Q: The target is the DRBM domain of ribonuclease 3 from Leptospira borgpetersenii serovar Hardjo-bovis.

Target: DYKTQLQEYSQKHFKTLPVYRMKGESGPDHSKMFQVSVRIRDQWEASGYGASKKIAEQNAAKELYIRIRR

Starting nanobody, numbered sequentially: QVQLQESGGGLVQAGGSLRLSCAVSGSISRIEVMDWYRQAPGKQRELVASLSIASGTDYADSVKGRFTITRDNAKNTVYLQMNSLKPEDTAVYYCHAIARPAGGSDLGDEYWGQGTQVTVSS

Predicted starting complex, target first:
């Protein structure tokens, strides 16, 4: 999964761990969307959205992992 | 609640030494990463030294050979030994940690200290 891939990459190349932050939630009560950011040092950051915190975290990790690997 | 408290800053002559301490308190199951950052007036914050369970130590090029990060696991305290200090080392030094709170929460979160001023006179 992307959280694990991002963690392994971050430890190998940046010597640290990604940090996840809840940024907010929005939408009507029956279809809330969550926004999570992930950051590595002061250098890399991305956001992800999802119907749960865990989905938003995976999407944030995916976005950052793809960007860093470029 | 996790709290980081720096100490050991002050005024020192160039060529001198200081040891900074960062005490970690609160309900913590594991400290994964301990870092020291610094910020001089008008400049961006920069990483100075890092100590990670998984990755060991790492240092900014500007401090290699002069600064050493160590940890006392029994006291939950990390240290930054700063030798051969230069006026360019003048900054507020911040302790930073990625740690897991006790109680089985998600992956670690980050925590910052309040900072301690280091001033190196020529």
């Amino acid at each position: 999964d992307y959280k694990t891939q991002l963690q392994e990459y971050s430890q190998k190349h940046f010597k640290t761990l990604p940090v996840y932050r809840m940024k907010g939630e929005s939408g009507p009560d029956h279809s809330k969307m969550f926004q999570v950011s992930v950051r590595i040092r002061d250098q890399w950051e991305a956001s992800g959205y999802g119907a749960s915190k865990k989905i938003a975290e995976q999407n944030a990790a995916k976005e950052l992992y793809i960007r860093i690997r470029r | 609640q996790v709290q980081l408290q720096e100490s050991g800053g002050g005024l020192v002559q160039a060529g001198g030494s200081l040891r900074l301490s960062c005490a970690v308190s609160g309900s913590i199951s594991r400290i994964e990463v301990m870092d020291w950052y610094r910020q001089a007036p008008g400049k961006q914050r920069e990483l100075v030294a890092s100590l990670s369970i998984a990755s060991g130590t790492d240092y900014a090029d500007s401090v290699k050979g002069r600064f050493t990060i160590t940890r006392d696991n029994a006291k939950n305290t990390v240290y930054l030994q700063m030798n051969s200090l230069k006026p360019e080392d003048t900054a507020v030094y911040y302790c930073h940690a990625i740690a897991r709170p006790a109680g089985g929460s998600d992956l670690g979160d980050e925590y910052w200290g309040q900072g301690t001023q280091v001033t190196v006179s020529s």

A: All structures and outcomes here are computed predictions, plausible but untested by measurement.

Q: Would ordering the nanobody mutant S50P/S52L give me a better binder?

A: Yes, a better binder is predicted, and it becomes the running best. In CDR2, P50 trades serine's hydrogen bond with target R41 for contact with target K15. L52 rests against target Q11 and K15, where serine only grazed K15. Binder V33 gains target T16, while binder A54 and S55 lose their hold on target Q11 and K15. Nonpolar side chains may suit lysine's long carbon stem, though neither change is isolated.

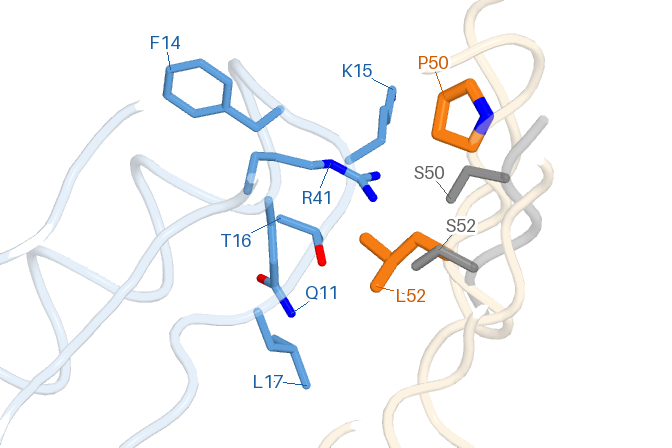
S50P/S52L near target Q11, K15 and R41, with old side chains gray, new ones orange and target residues blue. Dashes in these pictures mark polar contacts in a single prediction; the text goes by what most predictions agree on, which may be fewer bonds.

Q: Evaluate V33E/S55T: better binder, worse binder, or equivalent?

A: A far worse binder, the predictions say, with no reliable placement on the target. In the running best, CDR1's V33 lies against target T16, and S55 skims target K15. Burying a charge in place of valine could be costly.

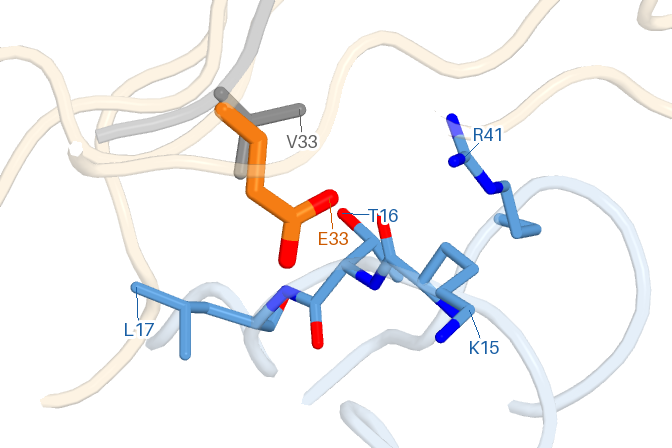
V33E overlaid on the earlier pose, near target T16 and L17.

Q: Does P50S/L52V/S55G/D58Y improve binding, or is it a liability?

A: It's a large predicted liability, leaving no convincing complex. Binder P50, L52 and D58 all lean on target K15, which S55 brushes. Remodelling them together probably disrupts the fit around that lysine.

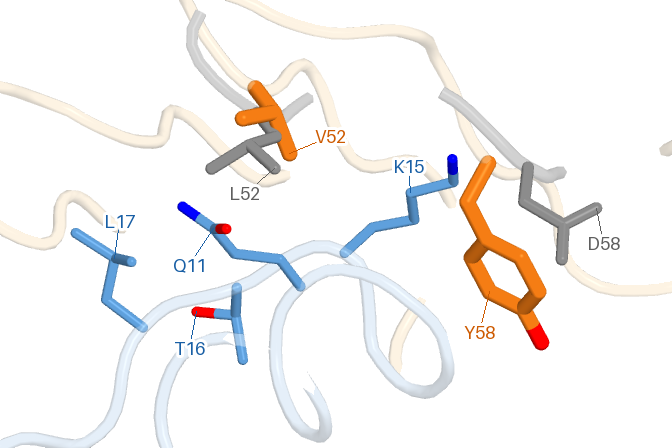
L52V/D58Y overlaid on the earlier pose, near target Q11 and K15.

Q: Does binding survive P50L/L107I intact?

A: No, predicted binding weakens sharply, and the docking becomes uncertain. Binder P50 meets target K15, and CDR3's L107 meets target Y20. Both replacements remain nonpolar, suggesting that shape matters at one or both sites.

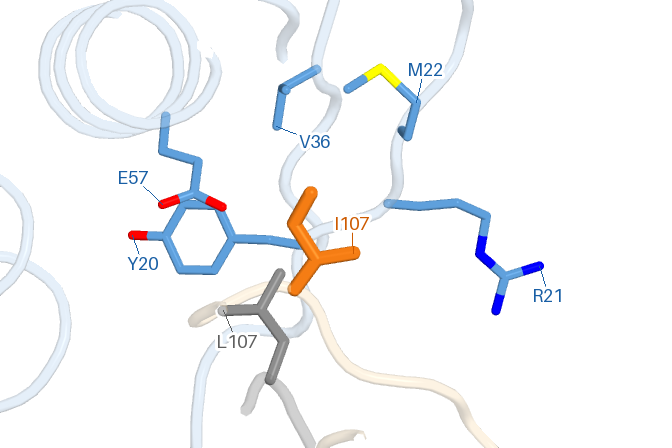
L107I near target Y20 and R21.

Q: Would ordering I98T/D106H give me a better binder?

A: No, a worse binder is expected. In CDR3, I98 covers target L17 and V19, whereas the smaller, polar threonine keeps only L17. Binder E110 also loses target V19. H106 nestles against target E57 and hydrogen-bonds to it, where aspartate merely skimmed target K54, but this apparently cannot repay the lost hydrophobic contact.

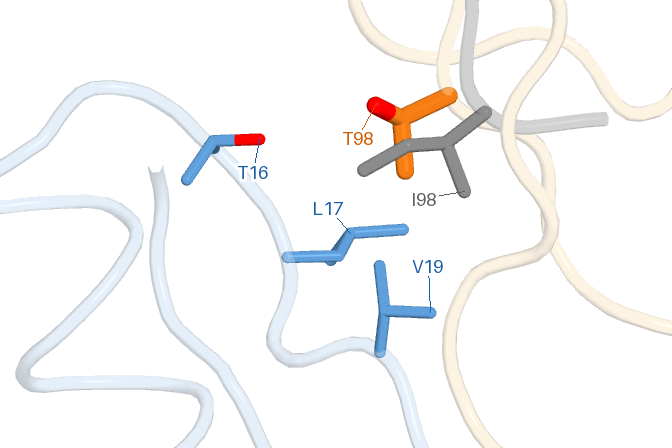
I98T near target L17 and V19.

Q: Evaluate L52F/L107T: better, worse, or equivalent?

A: Far worse in the predictions, with no dependable binding geometry. Binder L52 fits against target Q11 and K15, and binder L107 against target Y20. Phenylalanine might crowd the first site, while threonine offers the tyrosine ring less nonpolar surface.

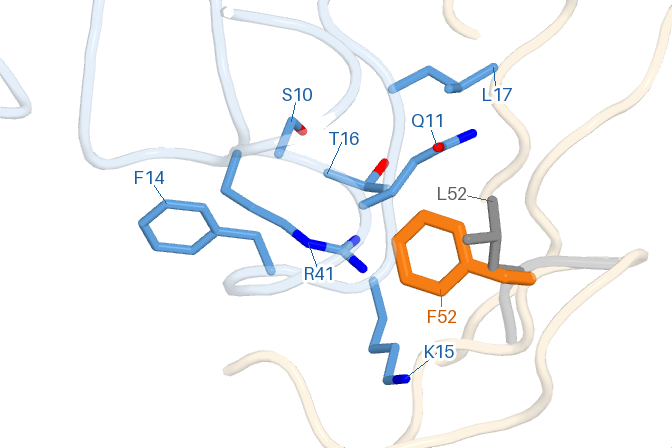
L52F overlaid on the earlier pose, near target Q11 and K15.

Q: Does E32Y/D35Q/D106N/E110K improve binding, or is it a liability?

A: It's a severe liability as modelled, without a credible complex. Binder D35 and E110 form salt bridges with target R41 and R39 respectively, E32 touches target L17, and D106 grazes target K54. Removing these acids and adding a lysine likely suits this arginine-rich surface poorly.

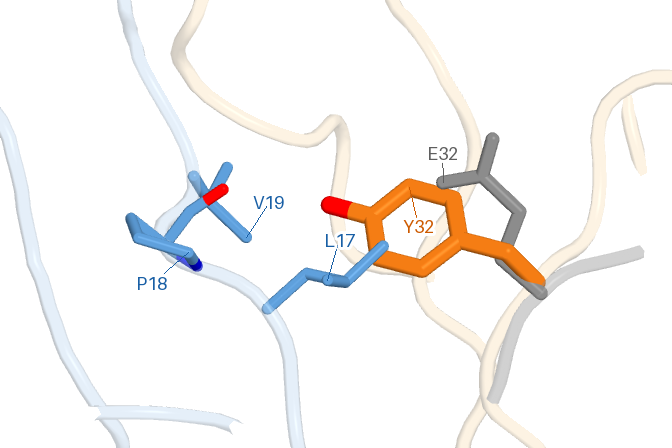
E32Y overlaid on the earlier pose, near target L17 and V19.

Q: Does binding survive V33S/L107R intact?

A: No, it is expected to weaken greatly, and no clear placement emerges. Binder V33 and L107 present nonpolar surfaces to target T16 and Y20. Serine may be too small, and arginine may be repelled by the target's own arginines.

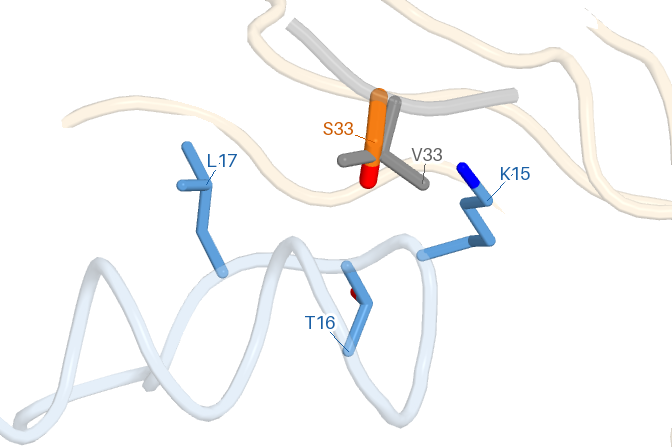
V33S overlaid on the earlier pose, near target T16 and L17.

Q: Would ordering L51I/I98V give me a better binder?

A: No, it is predicted to be worse. CDR2 position 51 makes no lasting target contact either way, and V98 still reaches target L17 and V19. Elsewhere, binder G108 gains a backbone hydrogen bond to target R21, but D109 loses its salt bridge there and binder D58 leaves target K15. Those indirect losses may matter, since contacts at the changed positions explain little.

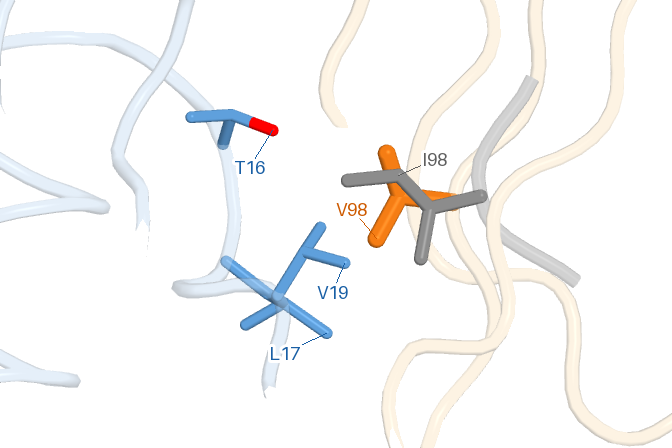
I98V near target L17 and V19.

Q: Evaluate P50S/L52I/T57V/I98L: better, worse, or equivalent?

A: Far worse by prediction, with the binding geometry unresolved. Binder T57 only brushes target K15, but P50 and L52 sit against it, and binder I98 covers target L17 and V19. Losing proline or shifting side-chain branches could spoil either patch.

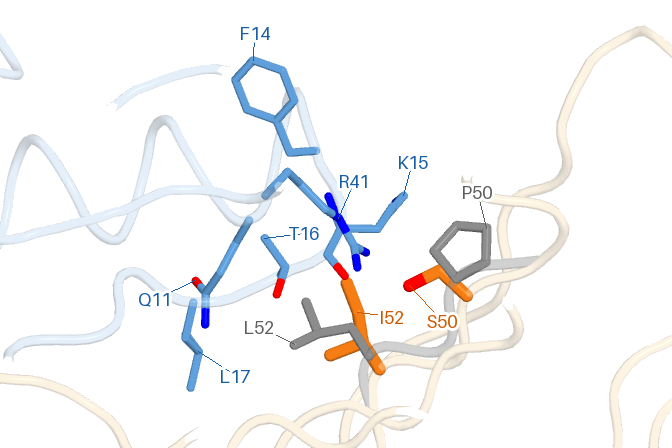
P50S/L52I overlaid on the earlier pose, near target Q11 and K15.

Q: Does R30K/T57P/R100K/G108A improve binding, or is it a liability?

A: It improves predicted binding, and these changes join the running best. Positions 30 in CDR1 and 100 in CDR3 have no persistent target contact before or after. P57 skims target K15 as threonine did, and A108 newly brushes target V19 and Y20. Such faint contacts don't explain the gain, though adding proline and replacing glycine might stiffen the loops.

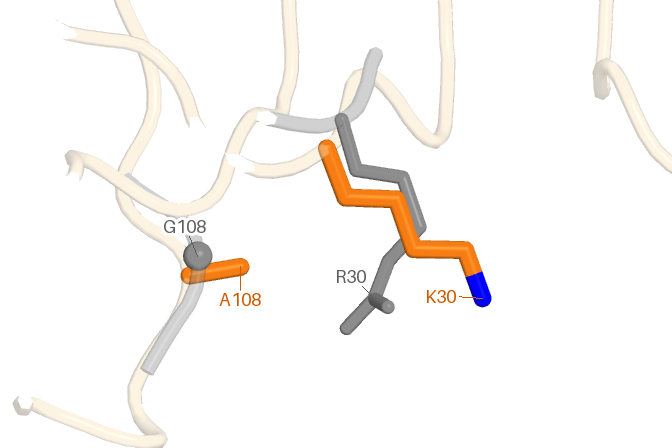
R30K/G108A, with no target residue close enough to draw.

Q: Does binding survive K30S/P50S/A54Y/L107I intact?

A: No, modelled binding falls far below the new running best, with no trustworthy docking. Binder K30 and A54 lack steady target contacts, whereas P50 and L107 engage target K15 and Y20. That makes the latter changes likelier culprits, without proving it.

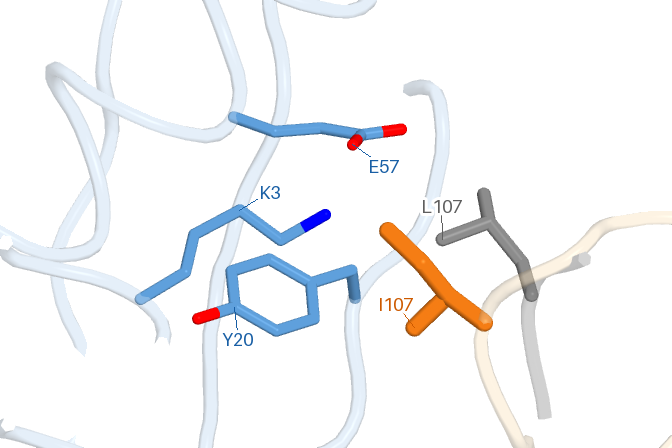
L107I overlaid on the earlier pose, near target Y20.

Q: Would ordering P50W/L52Y/G56D/L107I give me a better binder?

A: No, a far worse one is predicted, and its placement is uncertain. In the running best, L52 spans target Q11, K15, T16 and L17. Binder P50 touches target K15, G56 makes a backbone hydrogen bond to it, and L107 meets target Y20. Large aromatic rings plausibly overfill the CDR2 patch.

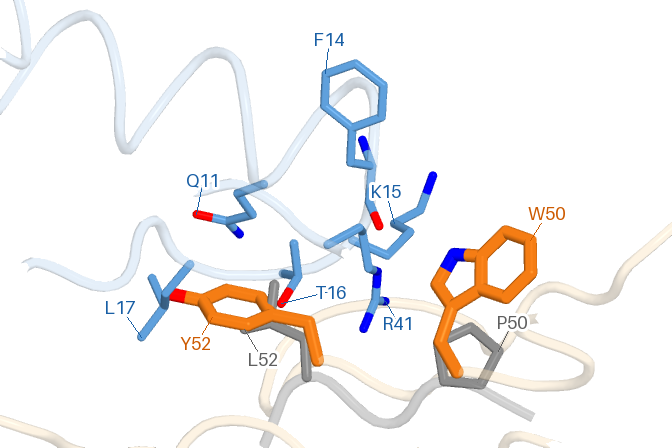
P50W/L52Y near target Q11, K15, T16 and L17.

Q: Evaluate E32L/V33H/S55Y/A108L: better, worse, or equivalent?

A: Far worse as computed, with no well-defined complex. Binder E32 and V33 rest on target L17 and T16, while S55 lightly touches target K15 and A108 grazes target V19 and Y20. Added bulk at binder positions 33, 55 or 108 may prevent a close approach.

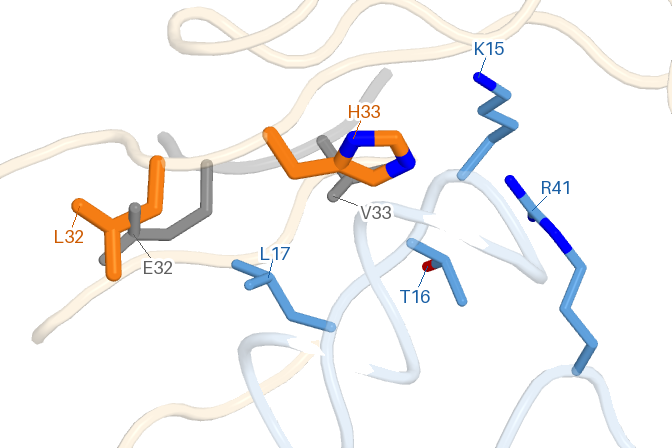
E32L/V33H near target T16 and L17.

Q: Does V33A/P50S/L52V/P101S improve binding, or is it a liability?

A: It's a major predicted liability, and the nanobody shifts. A33 leaves target T16 and just brushes L17, V52 retains only target L17, and S50 swaps packing for a hydrogen bond to target K15's backbone. CDR3 position 101 remains unengaged.

Binder L47 gains contact with target K15, D58 forms a salt bridge to it, and S55 hydrogen-bonds to target Q11. However, binder D35 and Y37 lose their bonds to target R41, and D109 its bridge to target R21. The new contacts apparently cannot replace those anchors.

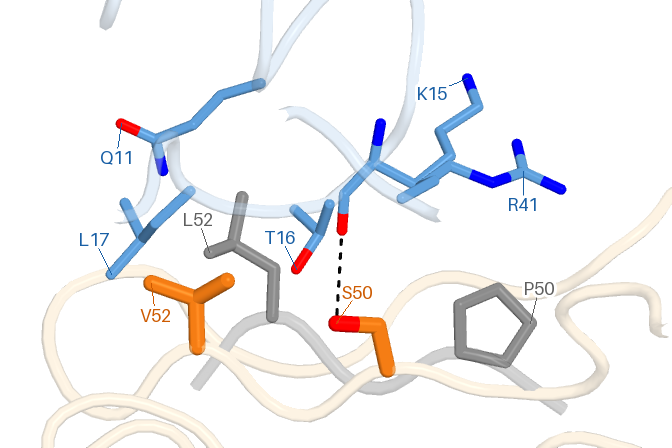
P50S/L52V near target K15, L17 and R41.

Q: Does binding survive P50E/G56D/L107H/A108Y intact?

A: No, computed binding drops steeply, leaving no reliable arrangement. Acids beside target K15 might seem attractive, but they could disturb binder P50's packing and G56's backbone hydrogen bond there. In CDR3, rings replace L107, which lies against target Y20, and the lightly touching A108, possibly crowding that site.

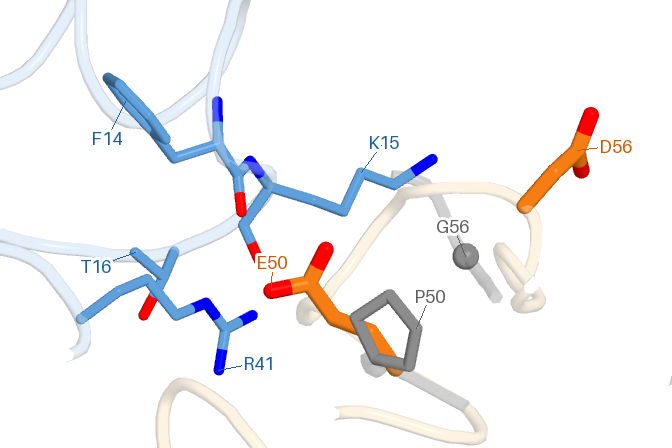
P50E/G56D overlaid on the earlier pose, near target K15 and R41.

Q: Which design is best overall?

A: The one carrying R30K/S50P/S52L/T57P/R100K/G108A. It is predicted to bind far better than the start, with moderate confidence in its interface.

Final nanobody: QVQLQESGGGLVQAGGSLRLSCAVSGSISKIEVMDWYRQAPGKQRELVAPLLIASGPDYADSVKGRFTITRDNAKNTVYLQMNSLKPEDTAVYYCHAIAKPAGGSDLADEYWGQGTQVTVSS

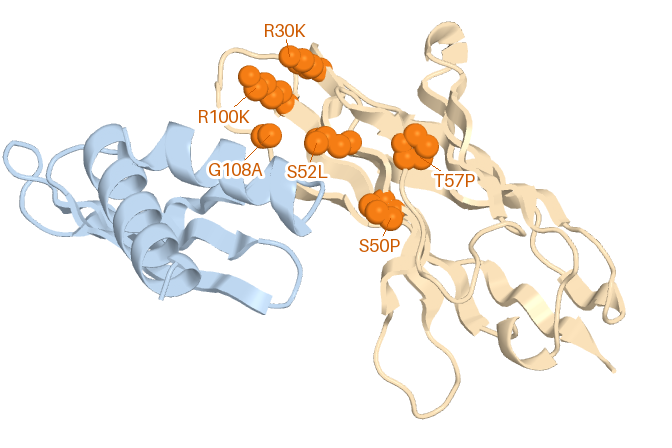
The final complex, with the target pale blue, the binder pale orange and side chains differing from the start as orange spheres.

Q: What does this target want from a binder?

A: The predictions favor closely fitted nonpolar side chains: binder P50 and L52 around target K15, V33 on target T16, I98 on target L17 and V19, and L107 on target Y20. Glycine at binder position 56 adds a backbone hydrogen bond.

They also favor acids facing arginines: binder D35, supported by Y37, pairs with target R41, D109 with target R21, and E110 with target R21 and R39.

They disfavor stripping away acids, crowding CDR2 with aromatics, and shrinking or reshaping the nonpolar contacts, even conservatively. Because every mutant combines changes, these preferences for individual positions remain inferences.